# Shaping a minibinder for a giant panda protease inhibitor

The target is the double-headed protease inhibitor from the submandibular gland of the giant panda, Ailuropoda melanoleuca: MPVSSGDQAVVKNVDCSRYKTKGSDIPCPRHLDPICGTDHNTYSNECMFCMLTKNKGFQVRKLQDKKCDIECTQYSEICTMEFLPLCGSDGRQYANKCLFCNAVVNSRGTLYLAKQGLC

The starting design is a 63-residue minibinder: GMSLDELIRLFDQYAKNFMKLRRYLKKKGDKEELKKAEKEFKKNAKIFNKLIKEAIKREKKQQ

In silico complex, binder last:
Amino acid sequence: MPVSSGDQAVVKNVDCSRYKTKGSDIPCPRHLDPICGTDHNTYSNECMFCMLTKNKGFQVRKLQDKKCDIECTQYSEICTMEFLPLCGSDGRQYANKCLFCNAVVNSRGTLYLAKQGLC
Amino acid sequence: GMSLDELIRLFDQYAKNFMKLRRYLKKKGDKEELKKAEKEFKKNAKIFNKLIKEAIKREKKQQ
Repeated sequence: MPVSSGDQAVVKNVDCSRYKTKGSDIPCPRHLDPICGTDHNTYSNECMFCMLTKNKGFQVRKLQDKKCDIECTQYSEICTMEFLPLCGSDGRQYANKCLFCNAVVNSRGTLYLAKQGLC
Repeated sequence: GMSLDELIRLFDQYAKNFMKLRRYLKKKGDKEELKKAEKEFKKNAKIFNKLIKEAIKREKKQQ
């Protein structure tokens, strides 16, 4: 089975309404069924995605139904010098993961990975 | 291949990151990390130069 083409996933909205009852949050199950958000954070399952993204202050959509290929959990003021290019959803080239992730964090959910490597 | 404009923009992004890192490492007095960063930058600048030369050649050919 070829699994290496996951970077072509279609961005989707997630219906989080089913994880609320009468205005209360439902405790999430502990099973591992990871998804990658457009914020480039991996969430352990859809319920956790909905719980953790609802108060972020920007929209997070589902990038793929597996863990992120590139994790962008924090902004780094100073980046390292490796050259391992990534192509952003904005069509721009980023020199390495650190520079890409800084742009992702600054974008507040509007920039995500289109493709590893050159655009 | 990347257009000449895209290559110049990417190298500018990369060089600006190097200048920031170099300044930080000099302030910190971390001579070993400074040498490592300078070596990595020189290596990748050669790659950019090659790609830029190829892009210039492509654009002359399309004239």

The site on the target includes a loop running from Glu77 to Pro85, the strand residues Gln93 and Tyr94, the adjoining Ala95, and Leu99 in a helix. The binder faces it with two helices.

All structures and binding effects described here are computed, not measured in a laboratory. Each variant is made from the best design so far, called the parent, and compared with it.

## 1. Lys61Ala

What happens when Lys61, near the end of the binder's second helix, becomes alanine?

Prediction: Binding is essentially unchanged. Neither side chain keeps in touch with the target, so the lysine probably contributes little to the interface. The starting design remains the parent.

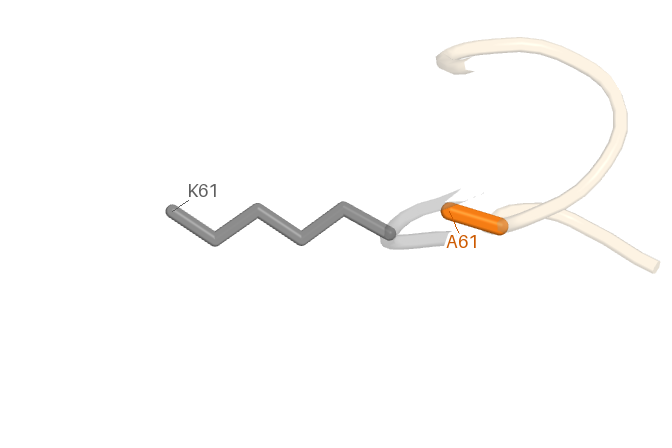
Lys61Ala, with the old side chain in gray and the new one in orange; target residues, blue in these close-ups, are too distant to appear. Throughout, dashed lines are the polar contacts of just the one model drawn; the text goes by what most predictions agree on, which may be fewer bonds.

## 2. Lys20Arg and Tyr24His

How does the binder fare with Lys20Arg and Tyr24His together in its first helix?

Prediction: The pair is predicted to improve binding. Lys20 made a hydrogen bond to the backbone of target Glu77, whereas Arg20 rests against target Ile78. His24 keeps the tyrosine's contact with Ile78, and binder Gln13 gains a hydrogen bond to the backbone of target Gln93. Covering the nonpolar Ile78 with two flat groups may help, though neither mutation can be credited alone. Both are carried forward.

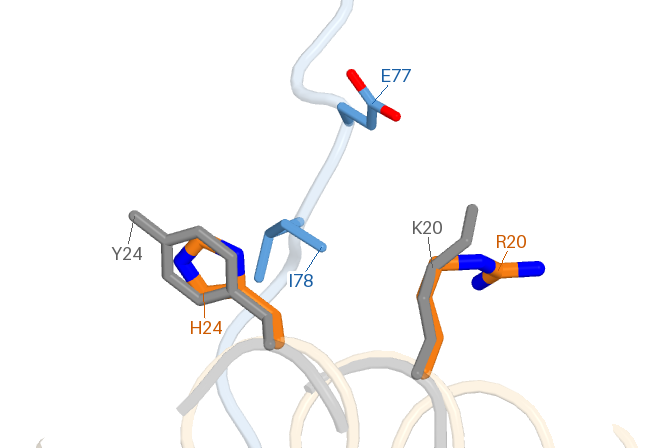
Lys20Arg and Tyr24His beside target Glu77 and Ile78.

## 3. Ile8Lys

What does lysine do in place of Ile8, in the binder's first helix?

Prediction: The effect is negative. Neither residue has a lasting contact with the target, so the interface offers no explanation. The isoleucine may support the binder's own fold, and it stays.

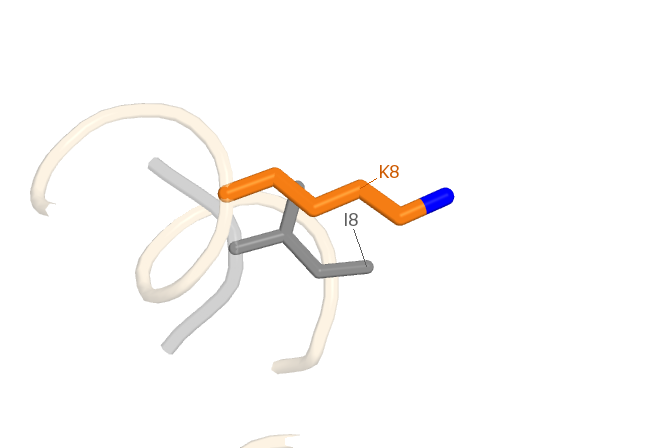
Ile8Lys, with no target residue near enough to show.

## 4. Leu21Lys

Further along that helix, what follows from Leu21Lys?

Prediction: Affinity is expected to decrease sharply, and the model cannot place the binder reliably. Leu21 lies against target Ile78 and Met81, both hydrophobic. Burying a charge between them would probably cost lysine its favorable contact with water. The parent keeps leucine.

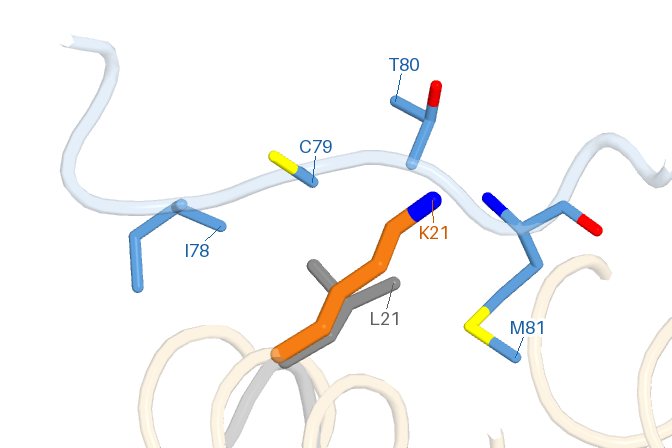
Leu21Lys, overlaid on the parent's pose, with target Ile78, Cys79, Thr80 and Met81.

## 5. Phe48Tyr

What is the effect of adding a hydroxyl group to the binder's second helix through Phe48Tyr?

Prediction: The variant is far less likely to bind, by the model, and its position on the target becomes uncertain. Phe48 meets the ring of target Phe83. The hydroxyl may lack room or a hydrogen-bond partner in this nonpolar setting. Phenylalanine is retained.

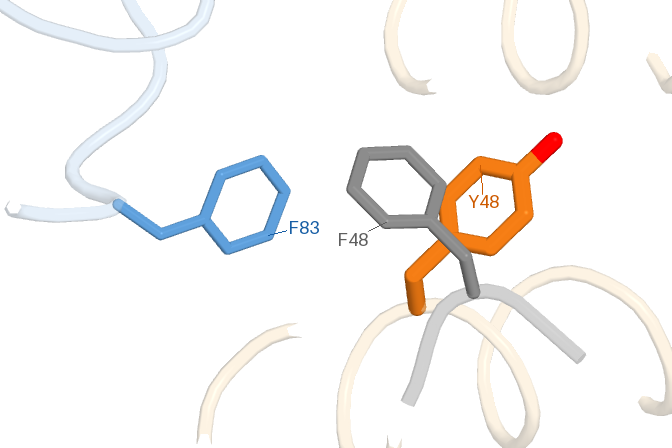
Phe48Tyr next to target Phe83.

## 6. Ala37Tyr

What if Ala37, also in the second helix, becomes tyrosine?

Prediction: The mutation is predicted to impair binding severely, leaving no dependable bound arrangement. Ala37 just grazes target Met81, which binder Tyr14, Phe18, Leu21, Glu40 and Phe41 already surround. A large ring probably overcrowds that space, and the mutation is dropped.

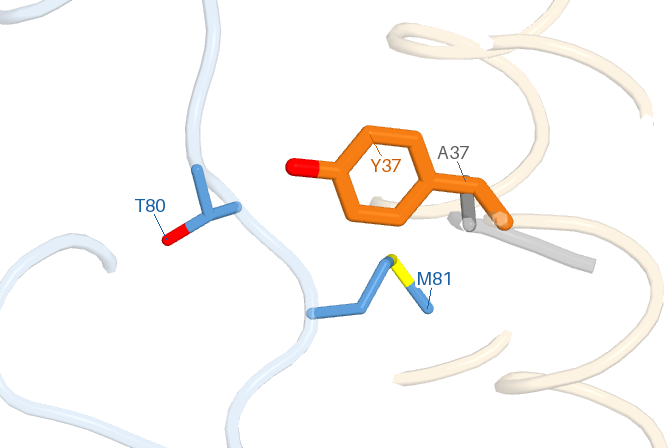
Ala37Tyr near target Thr80 and Met81.

## 7. Leu10Val and Gln13Phe

How do Leu10Val and Gln13Phe, a turn apart in the binder's first helix, act together?

Prediction: The effect is strongly negative, and the model settles on no clear complex. Leu10 touches target Phe83, Gln93, Tyr94 and Ala95. Gln13 hydrogen-bonds to the backbone of Gln93 and Ala95 while leaning on target Tyr94 and Leu99. Valine has a shorter reach, and phenylalanine's ring cannot make those bonds, so either could be responsible. Neither is kept.

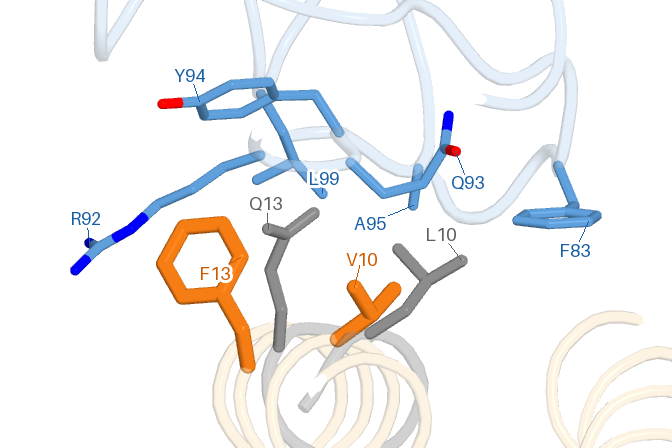
Leu10Val and Gln13Phe with target Phe83, Arg92, Gln93, Tyr94, Ala95 and Leu99.

## 8. Leu10Phe

What happens with phenylalanine at binder position 10?

Prediction: Modelled affinity increases. Phe10 meets the same target residues as leucine: Phe83, Gln93, Tyr94 and Ala95. Its broader ring plausibly fills the space among them better. The gain comes even though binder Asn17 stops nestling against target Cys79 and binder Leu21 loses touch with target Ile78. This variant becomes the parent.

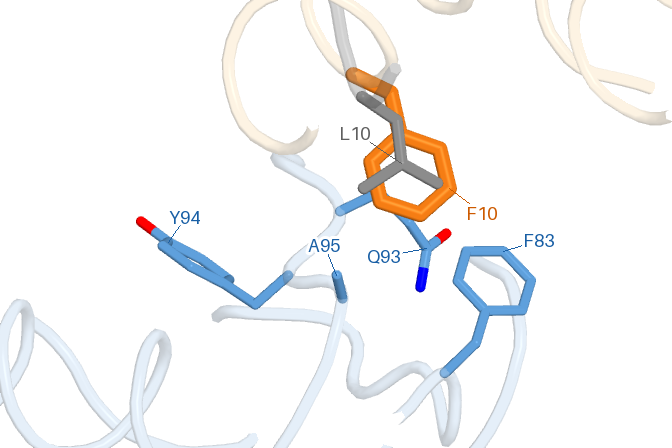
Leu10Phe among target Phe83, Gln93, Tyr94 and Ala95.

## 9. Arg9Gln and Phe10Leu

What comes of pairing Arg9Gln with Phe10Leu in the binder's first helix?

Prediction: The variant is less likely to bind, by the model. Arg9 sits near target Arg92, another positive charge, while the neutral Gln9 has no persistent partner. Leu10 keeps the same four neighbors as Phe10. Given variant 8, losing the ring is the likelier cause, although glutamine's own effect is not isolated. The parent stands.

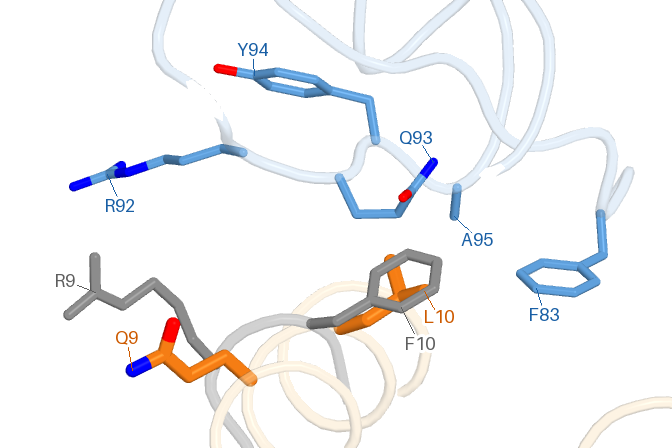
Arg9Gln and Phe10Leu with target Phe83, Arg92, Gln93, Tyr94 and Ala95.

## 10. Gln13Asp

How does the negatively charged aspartate compare with glutamine at binder position 13?

Prediction: Gln13Asp is predicted to impair binding. Asp13 forms a salt bridge with target Arg92, but gives up the backbone hydrogen bonds to Gln93 and Ala95 and the contacts with Tyr94 and Leu99. Glutamine's longer side chain can both donate and accept hydrogen bonds, and one charge pair apparently does not replace that fit. Gln13 stays.

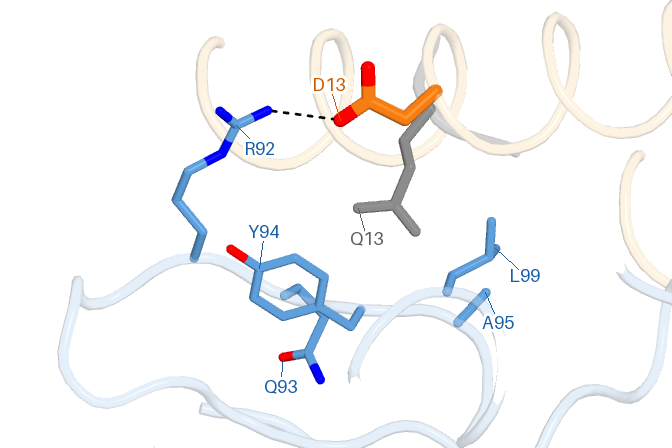
Gln13Asp with target Arg92, Gln93, Tyr94, Ala95 and Leu99.

## 11. Gln13Ile

And what about isoleucine at the same position?

Prediction: Computed affinity decreases steeply, with no trustworthy placement of the binder. Isoleucine might seem to suit target Tyr94 and Leu99, but its side chain offers no hydrogen bonds to the backbone of Gln93 or Ala95. As with aspartate, losing those bonds is a likely cause. The mutation is discarded.

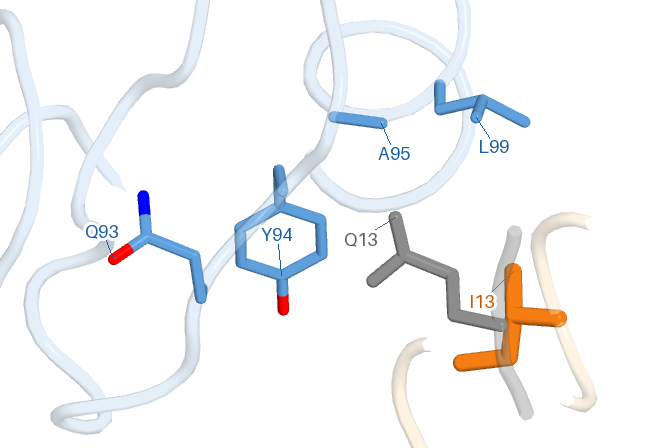
Gln13Ile facing target Gln93, Tyr94, Ala95 and Leu99.

## 12. Met2Leu

What does Met2Leu do in the loop at the start of the binder?

Prediction: The effect is positive. Met2 only brushes target Gln93, and Leu2 brushes both Gln93 and Cys119. The less flexible leucine may sit better at this edge, but such light contacts explain little. Leu2 joins the parent.

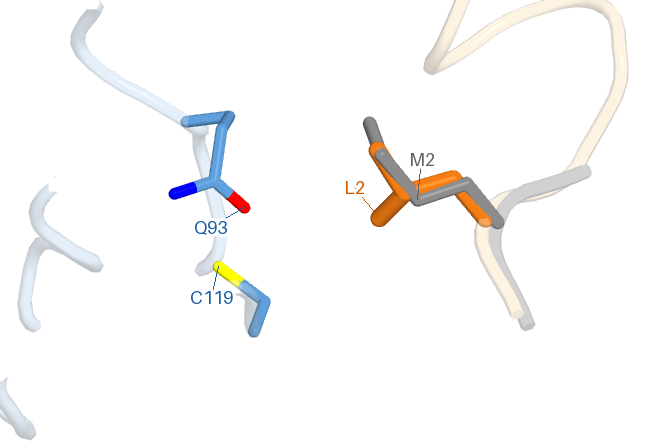
Met2Leu near target Gln93 and Cys119.

## 13. Gln13Ser and His24Leu

What results from combining Gln13Ser and His24Leu in the binder's first helix?

Prediction: The pair is predicted to impair binding greatly, and the docking becomes unreliable. Serine is polar but probably too short to reproduce glutamine's bonds to target Gln93 and Ala95. Leucine, meanwhile, replaces a ring that rests on target Ile78. Variants 10 and 11 cast suspicion on position 13, but His24Leu may also contribute. Both are set aside.

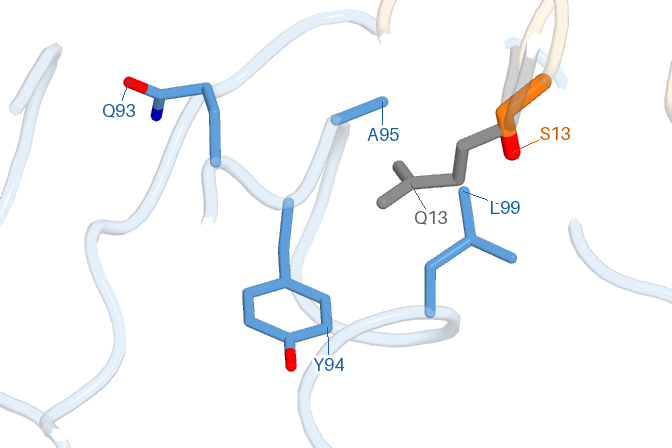
Gln13Ser with target Gln93, Tyr94, Ala95 and Leu99.

## 14. Arg9Glu and Ala15Thr

What happens when that helix receives Arg9Glu and Ala15Thr?

Prediction: The net effect is about neutral. Arg9 has no stable target contact in the current parent, whereas Glu9 lies against target Arg92 and forms a salt bridge with it. Position 15 stays off the target as either residue, and binder Asn17 loses its hydrogen bond to the backbone of target Cys79. Gain and loss may cancel, or both may be minor. The parent is unchanged.

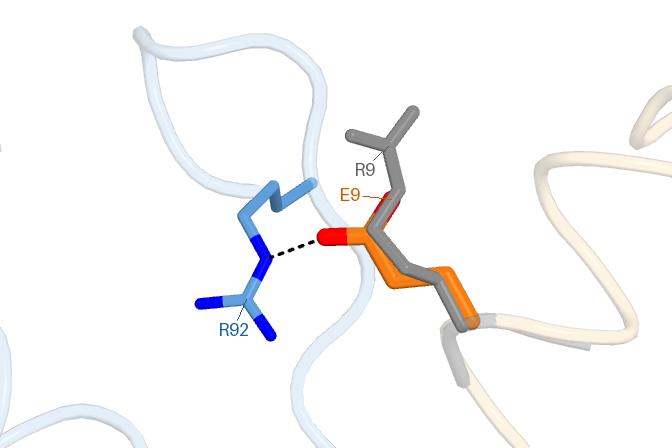
Arg9Glu beside target Arg92.

## 15. Glu33Lys

What does the charge reversal Glu33Lys do in the binder's second helix?

Prediction: The variant is much less likely to bind, by the model. Neither residue engages the target consistently, so contacts do not account for this. One possibility is that another positive charge unsettles this lysine-rich part of the binder. Glu33 is kept.

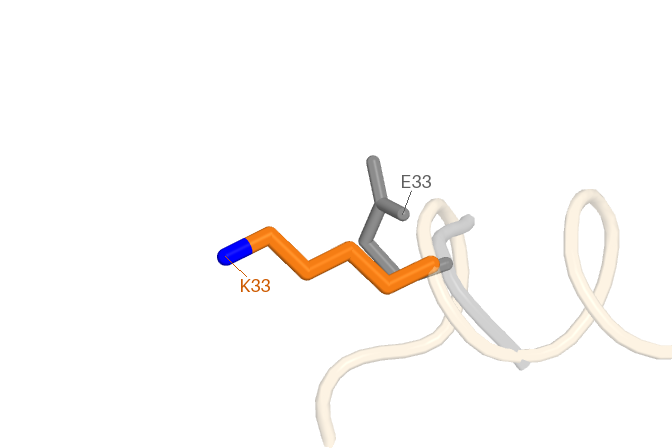
Glu33Lys, with no target residue within drawing range.

## 16. Arg9Glu

How does the binder's Arg9Glu behave on its own?

Prediction: Expected affinity stays about level. Glu9 again makes the salt bridge to target Arg92, where Arg9 has no regular contact. The bridge therefore seems to add little even without Ala15Thr, perhaps because water competes for both charges. The parent keeps Arg9.

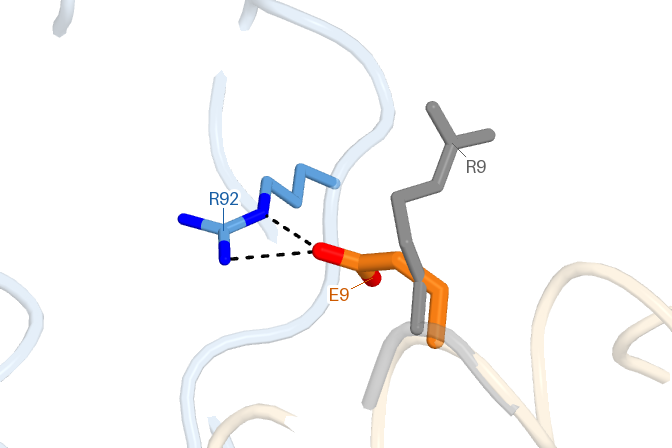
Arg9Glu and target Arg92.

## 17. Glu38Lys

What follows from Glu38Lys in the binder's second helix?

Prediction: Binding is about the same, and neither side chain holds a contact with the target. The substitution matches that of variant 15, so the cost of a charge reversal appears to depend on its position. It is not adopted.

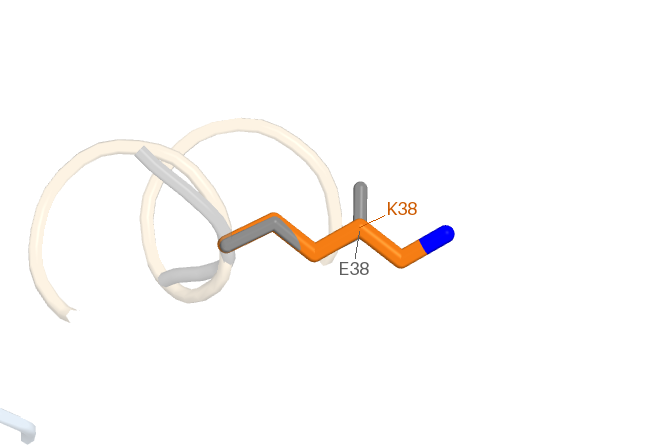
Glu38Lys, with no target residue close enough to draw.

## The final design

The best design is variant 12, which carries Met2Leu, Leu10Phe, Lys20Arg and Tyr24His. It is predicted to bind far better than the starting design, and the model is confident in its interface.

Its sequence is: GLSLDELIRFFDQYAKNFMRLRRHLKKKGDKEELKKAEKEFKKNAKIFNKLIKEAIKREKKQQ

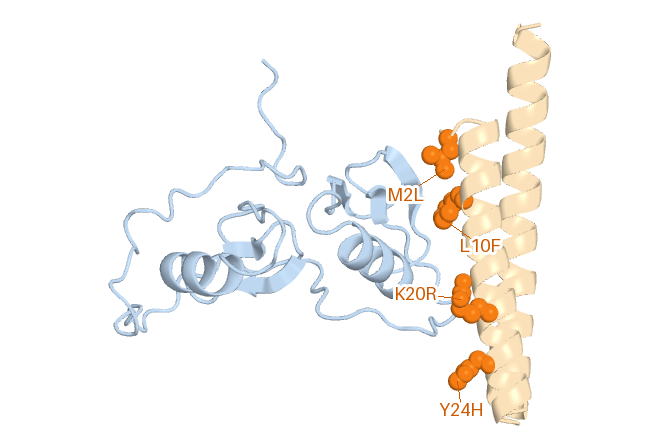
The final complex, with the target in pale blue, the binder in pale orange and the side chains that differ from the start as orange spheres.

## What this target wants

The predictions favor close nonpolar packing around target Met81 and Phe83. Binder Tyr14, Phe18, Leu21, Glu40 and Phe41 enclose Met81, where position 21 appears to need a hydrophobic side chain and position 37 a small one. Binder Phe10, Tyr14, Asn44 and Phe48 surround Phe83. Phenylalanine is preferred over leucine at 10 and over tyrosine at 48.

They also favor hydrogen bonds to the target's backbone. Binder Gln13 bonds to Gln93 and Ala95, and every variant replacing it fares worse. Binder Tyr14 bonds to Met81 and Asn17 to Cys79 and Thr80, though neither is tested by mutation. At the edges, the model prefers Arg20 and His24 as a pair over target Ile78, and leucine at binder position 2.

The predictions argue against lysine at binder position 21, a bulky ring at 37, a hydroxyl on the ring at 48, and trading Gln13 for a salt bridge. Pairing a charge with target Arg92 brings no clear benefit. Lysine at binder position 8 or 33 is also best avoided, even though neither position makes a lasting contact with the target.